The target is a DUF2750 domain-containing protein: MDFTSVTHLHPLPKEFLLKISILKFLMYTGSLWGLYYNGWAMTSDHQDHIFPFWLTSFQAKKYAKKYWPNYTPRRITHENFQLALLPTLSRLNVLPTLYHTTQKFKLSCHQMTYLFFNQPKMV

The starting antibody Fv, with heavy (HC) and light (LC) chains each numbered sequentially, is: VH: QVQLVQSGAEVKKPGASVKVSCKAFGYNFPTFYIHWVRQAPGQGLEWVGWIKPPDGDTRYAQKFQGRVTMTRDTSISTAYMELSRLRSDDTAVYYCARETGNQFFALASWGQGTMVTVSS VL: DIQMTQSPSSVSASVGDRVTIACQASQYINYALNWYQQRPGKAPQLLIYAADNLQSGVPSRFSGSGSGTDFTLTINSLQPEDFATYYCQQQYSLLYTFGGGTKLEIK

Modelled complex:
């Protein structure tokens, strides 16, 4: 893979890079989950607007019980995430952020597309 | 239905402090940020800052750094804005407003406003 | 900070008229622009979020357009209740800023 096209991406943590093959596998074999209650759960920190997402409904529900009561996990299909959600988040300067166990991995919408959704087809 | 109810009007002298309250009804208070926005008589809207109710984290406009403190008491679903070292140009209506993710961080619900008058 | 400039500062119009209000950001904000209406003596109310999405309950005669730095609020066929002050506001930054407002008055 030629990484020249990714030189303008935000640096990724070593912890994320060590897990990236497993995370790609989980994304391809499973569903993506947001939290929903009359709208998607979103938040901010000191630097960014954040759209949190999870790889399992269990992890999403566990987080919601503590921090976002009334929100329930809602499945986001791979297609809807790539084709509807990411463009909307990009327009509004919101970072998709993977909440995995106790870690939060901020990804630009470009990094999400490049790493998880924009793979070339081979003949 | 969401409702934000603010404390009553205040008259203060220059150099004093004022603390305005904003009590939330109709939703789970810790879930959404509370913003404060002020409006001097005959003037436009001016953003003061926000507070994140679960942990009390805050962000303030540069103009108010060092003079404003935002707090909350989640047990009574109430946010507070305190402004110190008041000047006559702090005379304004102070609004609290709630953001929500389904309007992409827009300020969808507003309190009725609290008039703060600073005069010598 | 991102500066938001509204024009005109006031406009006189008649019931039934079409009015446009402009808002310009000092830097690129993509679609992260909201519009509010404030009637005299009342709190502001959200009209439009994310440049062109009508808030629930807002009449269809209101529309928003634009992206990047230049945005427009359009009111088709003005009604008596539309005479108010209109504000744009950016949320691209965590440091929100409002435009100076546009007062819409009856002619």
């Amino acid at each position: 893979m030629d990484f020249t096209s990714v030189t303008h991406l935000h640096p990724l943590p070593k912890e994320f890079l060590l897990k990236i093959s497993i995370l790609k596998f989980l994304m391809y074999t499973g569903s993506l989950w947001g939290l929903y209650y009359n709208g998607w759960a979103m938040t901010s920190d000191h630097q960014d607007h954040i759209f949190p997402f999870w790889l399992t409904s269990f992890q999403a529900k566990k987080y919601a019980k503590k921090y976002w009561p009334n929100y329930t996990p809602r499945r986001i299909t791979h297609e809807n995430f790539q084709l509807a959600l990411l463009p909307t988040l990009s327009r509004l300067n919101v970072l998709p952020t993977l909440y995995h166990t106790t870690q939060k991995f901020k990804l630009s919408c470009h990094q999400m597309t490049y790493l998880f959704f924009n793979q070339p087809k081979m003949v | 239905q969401v409702q934000l109810v603010q404390s009553g009007a205040e008259v203060k002298k220059p150099g004093a402090s004022v603390k305005v309250s904003c009590k939330a009804f109709g939703y789970n208070f810790p879930t959404f940020y509370i913003h404060w926005v002020r409006q001097a008589p005959g003037q436009g809207l001016e953003w003061v800052g926000w507070i994140k109710p679960p942990d009390g984290d805050t962000r303030y406009a540069q103009k108010f750094q060092g003079r404003v403190t935002m707090t909350r008491d989640t047990s009574i679903s109430t946010a507070y804005m305190e402004l110190s070292r008041l000047r006559s140009d702090d005379t304004a209506v102070y609004y609290c407003a709630r953001e929500t993710g389904n309007q992409f961080f827009a300020l969808a619900s507003w309190g009725q406003g609290t008039m703060v008058t600073v005069s010598s | 900070d991102i500066q938001m400039t509204q024009s005109p500062s006031s406009v006189s119009a008649s019931v039934g008229d079409r009015v446009t209000i402009a808002c310009q950001a000092s830097q690129y904000i993509n679609y992260a622009l909201n519009w509010y209406q404030q009637r005299p003596g009342k709190a502001p109310q959200l009209l439009i979020y994310a440049a062109d999405n009508l808030q629930s309950g807002v009449p269809s005669r209101f529309s928003g357009s634009g992206s990047g730095t230049d945005f427009t609020l359009t009111i088709n066929s003005l009604q008596p209740e539309d005479f108010a002050t209109y504000y744009c506001q950016q949320q691209y930054s965590l440091l929100y800023t409002f435009g100076g407002g546009t007062k819409l008055e009856i002619k």

All structures and binding effects here are computed, not measured.

Is binding lost with HC F32→Y and LC Y31→W?

Prediction: Yes, predicted binding declines relative to the starting design, which remains the incumbent. LC Y31 lies against target R91 and shares a backbone hydrogen bond with it, while HC F32 only grazes target Y71. The candidate cannot be placed reliably, and neither enlarged ring can be blamed alone.

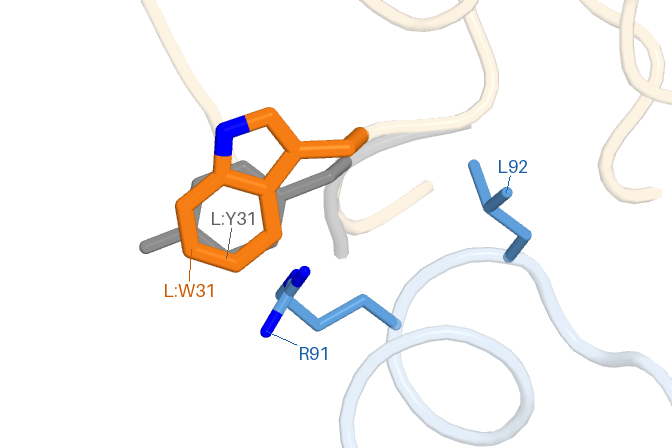
LC Y31→W is shown by target R91 and L92, with the old side chain gray, the new one orange and target residues blue. These views use one predicted model apiece and draw its polar contacts as dashes; the description keeps to bonds found in a majority of the models.

How does HC N102→T fare against the incumbent?

Prediction: It fares about equally, and the incumbent stays. This CDR-H3 position trades a hydrogen bond to the backbone of target N38 for packing against target G39, while LC D52 gains a salt bridge with target R91. The gains may simply offset the loss.

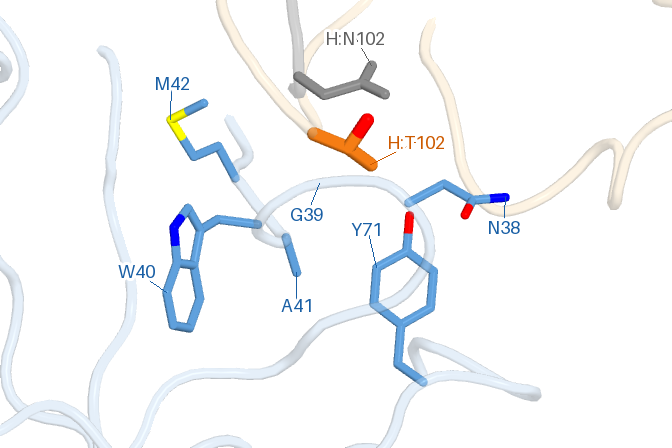
HC N102→T is shown by target N38 and G39.

What's the verdict on HC F105→V?

Prediction: Unfavourable, with weaker binding expected. The CDR-H3 phenylalanine nestles among target M42, T43, H49 and V94. The candidate's placement is uncertain, but valine is probably too short to span this partly hydrophobic patch.

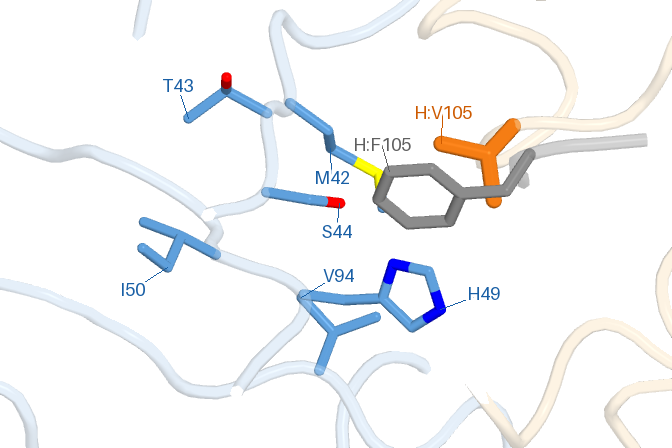
HC F105→V appears with target M42, T43, H49 and V94.

How would LC Y92→S change engagement with the target?

Prediction: It weakens modelled engagement. The CDR-L3 tyrosine rests against target N93 and hydrogen-bonds to it through its own backbone. Serine could keep that bond, so losing the ring is the likelier cost, though no dependable structure confirms this.

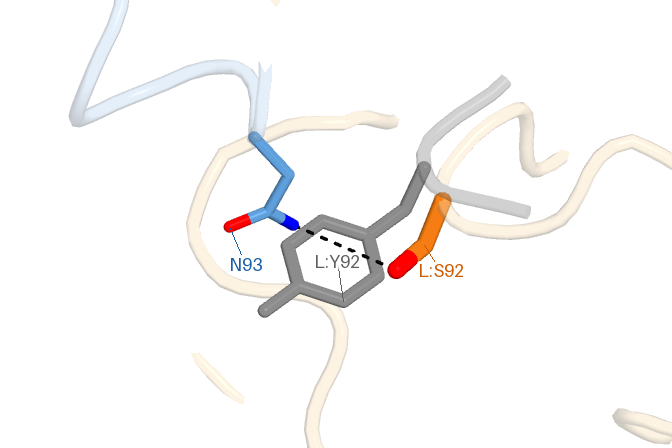
LC Y92→S is shown by target N93.

Is binding lost with LC A50→W?

Prediction: Yes, predicted binding declines sharply. This CDR-L2 alanine sits against target L92. Tryptophan plausibly crowds a spot suited to a methyl group, although the candidate's own binding geometry is unresolved.

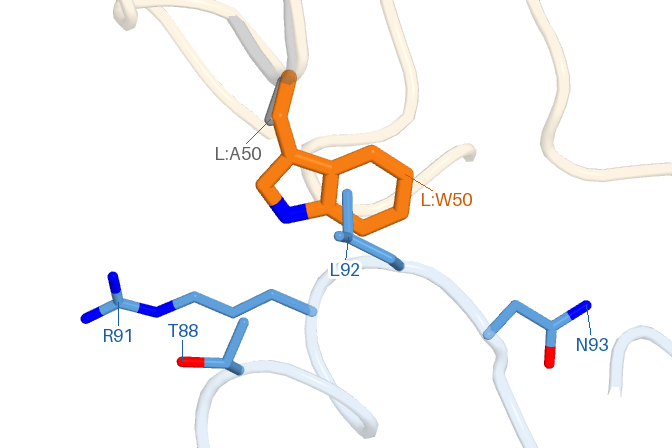
LC A50→W is laid onto the incumbent's pose near target T88, R91, L92 and N93.

How does the candidate with HC T31→Y and HC K52→S fare?

Prediction: It fares worse. In the incumbent, HC T31 meets target Y71, and HC K52 brushes target T43 and S44. Added bulk in CDR-H1 or the lost charge in CDR-H2 could be responsible; the new contacts are uncertain.

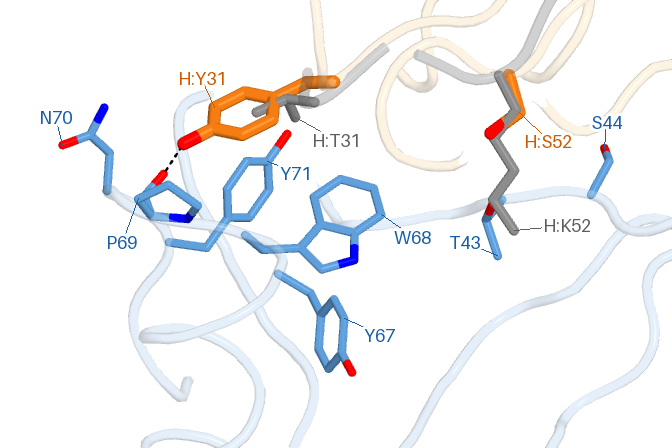
HC T31→Y and HC K52→S appear with target T43, S44 and Y71.

What's the verdict on HC F105→R with LC N30→W?

Prediction: Unfavourable, with weaker computed binding. Arginine brings a charge to the position facing the nonpolar target M42 and V94. Tryptophan replaces an asparagine that bonds to the backbone of target S90 and leans on target R91. Either could hurt, and the modelling settles on no clear arrangement.

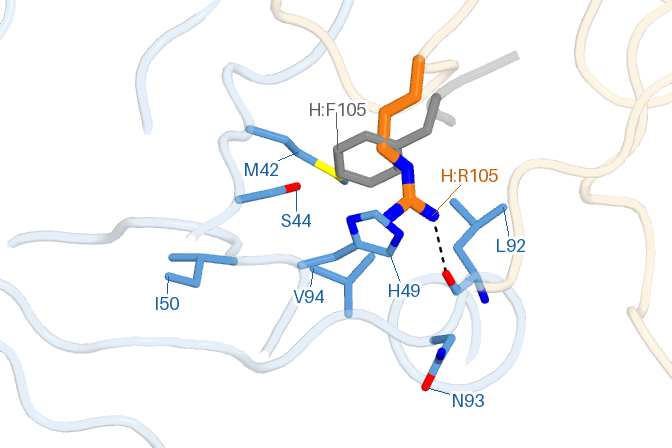
HC F105→R is shown among target M42, H49 and V94.

How would HC N28→M with LC Y31→W change engagement?

Prediction: Engagement is expected to weaken. HC N28 makes only glancing contact with target P69 and N70, whereas LC Y31 holds target R91. Both candidates carrying LC Y31→W fall behind, which casts suspicion on it, but neither isolates it or yields a trustworthy structure.

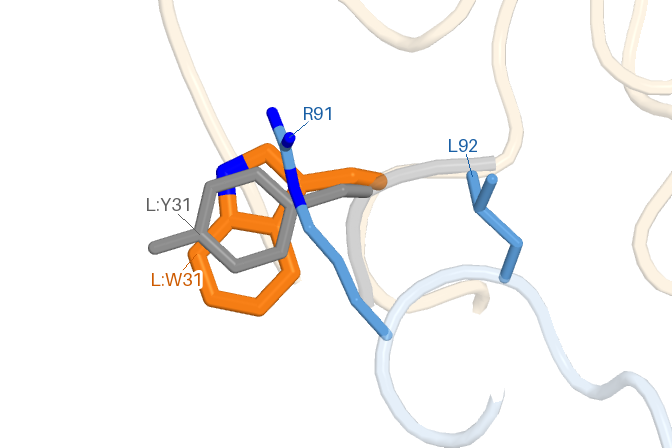
LC Y31→W appears with target R91 and L92.

Is binding lost with HC K52→R and LC S93→N?

Prediction: Yes, modelled binding declines. HC K52 skims target T43 and S44, and LC S93 scarcely reaches target H49. These faint contacts do not explain the decline, and the candidate's position is unclear.

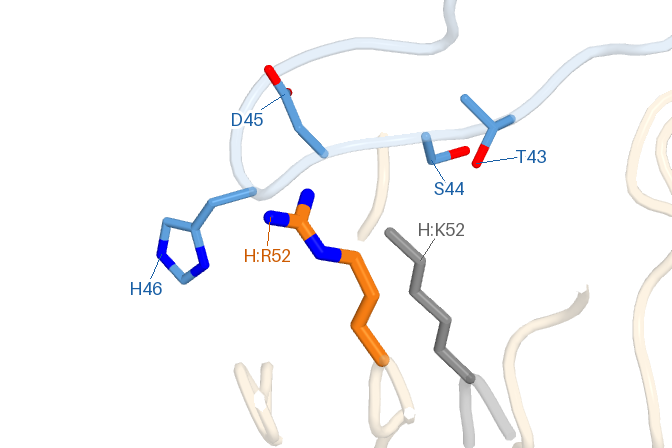
HC K52→R is shown by target T43, S44, D45 and H46.

How does HC K52→L with HC T58→N compare with the incumbent?

Prediction: It fares worse. Both original CDR-H2 residues touch the target lightly, HC K52 at target T43 and S44, and HC T58 at target H46. Leucine may suit this polar loop poorly, but the paired mutations and an unreliable structure leave the cause open.

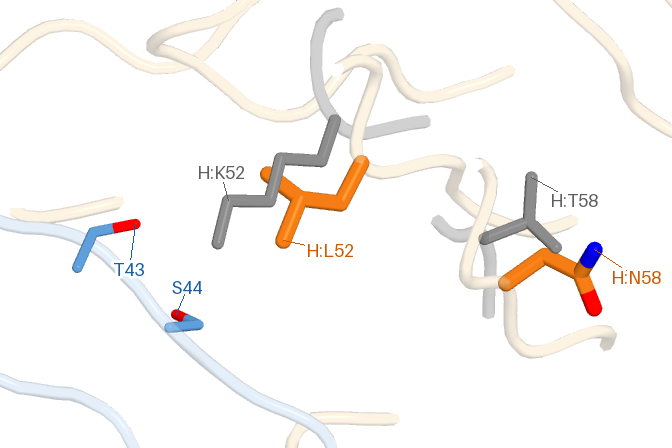
HC K52→L and HC T58→N appear with target T43 and S44.

What's the verdict on LC Y92→F?

Prediction: Neutral. Computed binding is about unchanged, so the incumbent keeps its tyrosine. Phenylalanine preserves both the backbone hydrogen bond and the packing with target N93. Set beside the decline with serine, this suggests that the ring matters and its hydroxyl is dispensable.

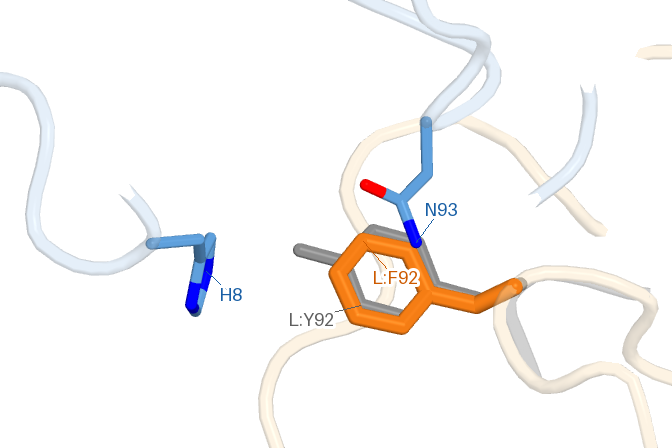
LC Y92→F is shown with target H8 and N93.

How would LC Q91→F change engagement with the target?

Prediction: It strengthens modelled engagement, and this candidate becomes the incumbent. The CDR-L3 backbone still bonds to target H49, while the new ring reaches target L92. Elsewhere, HC R59 gains packing against target H46, and LC N30 loses its bond to the backbone of target S90. Covering a hydrophobic leucine with a nonpolar ring probably outweighs that loss.

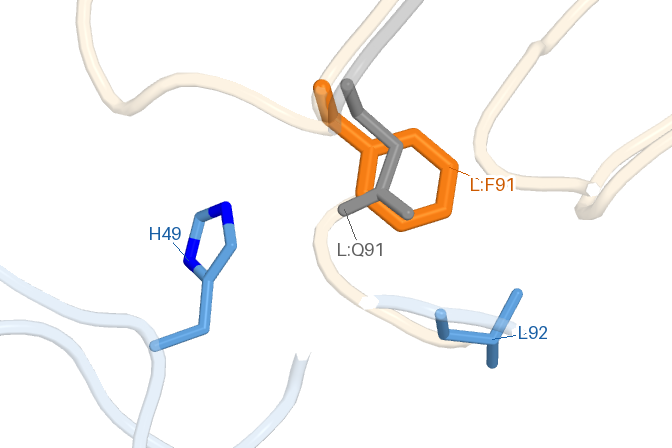
LC Q91→F appears with target H49 and L92.

Is binding lost with HC F105→L?

Prediction: Yes, predicted binding falls below the new incumbent's. Leucine retains contact with target H49 but gives up target M42, T43 and V94. HC K52 gains a bond to the backbone of target S44, while HC W50 loses its packing against target D45. As with valine, hydrophobicity seems insufficient without the ring's breadth.

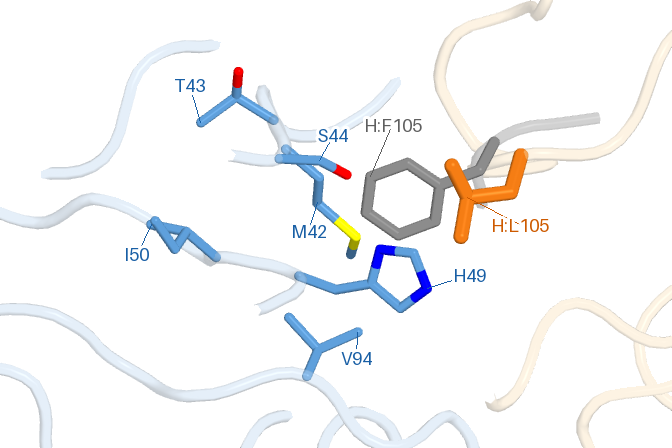
HC F105→L is shown among target M42, T43, H49 and V94.

How does the candidate with HC P30→L and HC F104→P fare?

Prediction: It fares better, and both mutations join the incumbent. In CDR-H1, leucine reaches target P69, where proline had no lasting target contact. In CDR-H3, the new proline keeps phenylalanine's contact with target M42 but drops target T88 and L92. The added nonpolar contact may help, as may a stiffer CDR-H3, but neither mutation is tested alone.

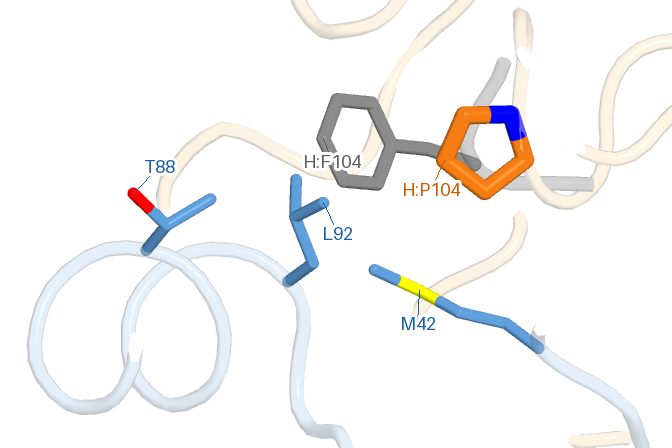
HC F104→P appears with target M42, T88 and L92.

What's the verdict on HC Y33→E?

Prediction: Favourable. Computed binding improves, and the mutation is carried forward. Glutamate keeps a hydrogen bond to target T43 but loses tyrosine's packing against target S44 and its bond to that residue's backbone. Meanwhile, HC K52 gains a bond to target T43, and HC T31 settles against target N70. The smaller, acidic side chain may help position the lysine against this polar loop.

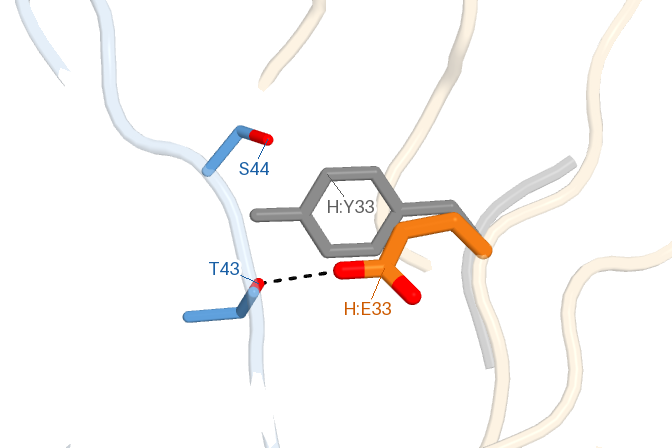
HC Y33→E is shown by target T43 and S44.

How would HC K52→L alone change the incumbent's engagement?

Prediction: It greatly weakens modelled engagement, so lysine stays. Lysine now hydrogen-bonds to target T43 and the backbone of target S44; leucine has no side-chain donor and hardly meets either. HC L30 also loses target P69, and HC T31 loses its bond and packing with target N70. New bonds from HC E33 and HC N102 to the backbones of target S44 and N38, respectively, and packing of HC R59 against target H46 apparently cannot compensate.

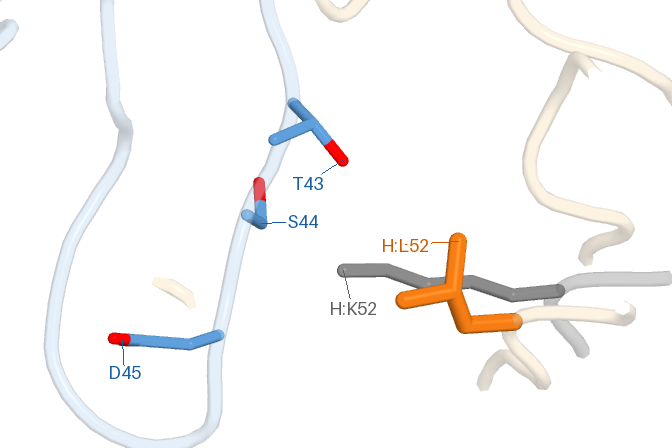
HC K52→L appears with target T43, S44 and D45.

The best design overall carries LC Q91→F, HC P30→L, HC F104→P and HC Y33→E, and is predicted to bind far better than the start. Its sequence is: VH: QVQLVQSGAEVKKPGASVKVSCKAFGYNFLTFEIHWVRQAPGQGLEWVGWIKPPDGDTRYAQKFQGRVTMTRDTSISTAYMELSRLRSDDTAVYYCARETGNQPFALASWGQGTMVTVSS VL: DIQMTQSPSSVSASVGDRVTIACQASQYINYALNWYQQRPGKAPQLLIYAADNLQSGVPSRFSGSGSGTDFTLTINSLQPEDFATYYCQQFYSLLYTFGGGTKLEIK

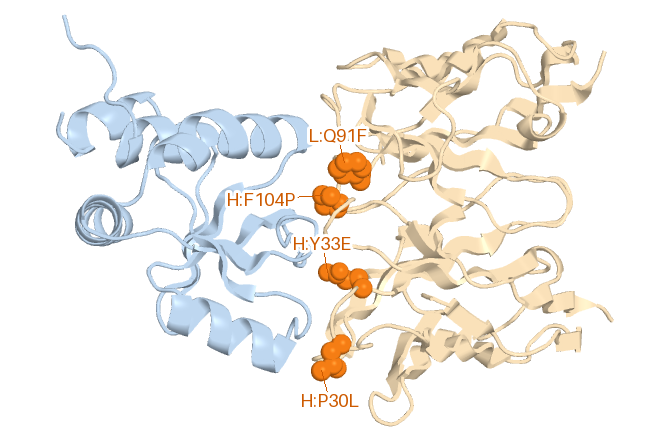
The whole final complex shows the target in pale blue and the binder in pale orange, with side chains that differ from the start as orange spheres.

Against this target, the predictions favour aromatic rings at HC 105, spanning target M42, T43, H49 and V94; at LC 91, covering target L92; and at LC 92, where tyrosine or phenylalanine meets target N93. Along the polar loop at target T43 and S44, they favour hydrogen-bonding partners, namely HC E33 and HC K52. HC L30 and HC P104, facing target P69 and M42, are supported only as a pair.

The confidently modelled final interface also has HC D57, HC T58 and HC R59 bonding to target H46, LC L94 lying along target H46 to H49, and LC N30 and LC Y31 holding target R91, though no candidate isolates their contributions.

The predictions argue against smaller aliphatic residues at HC 105, against serine at LC 92 and, less certainly, against tryptophan at LC 31. Above all, they favour keeping LC 50 small and keeping the lysine at HC 52.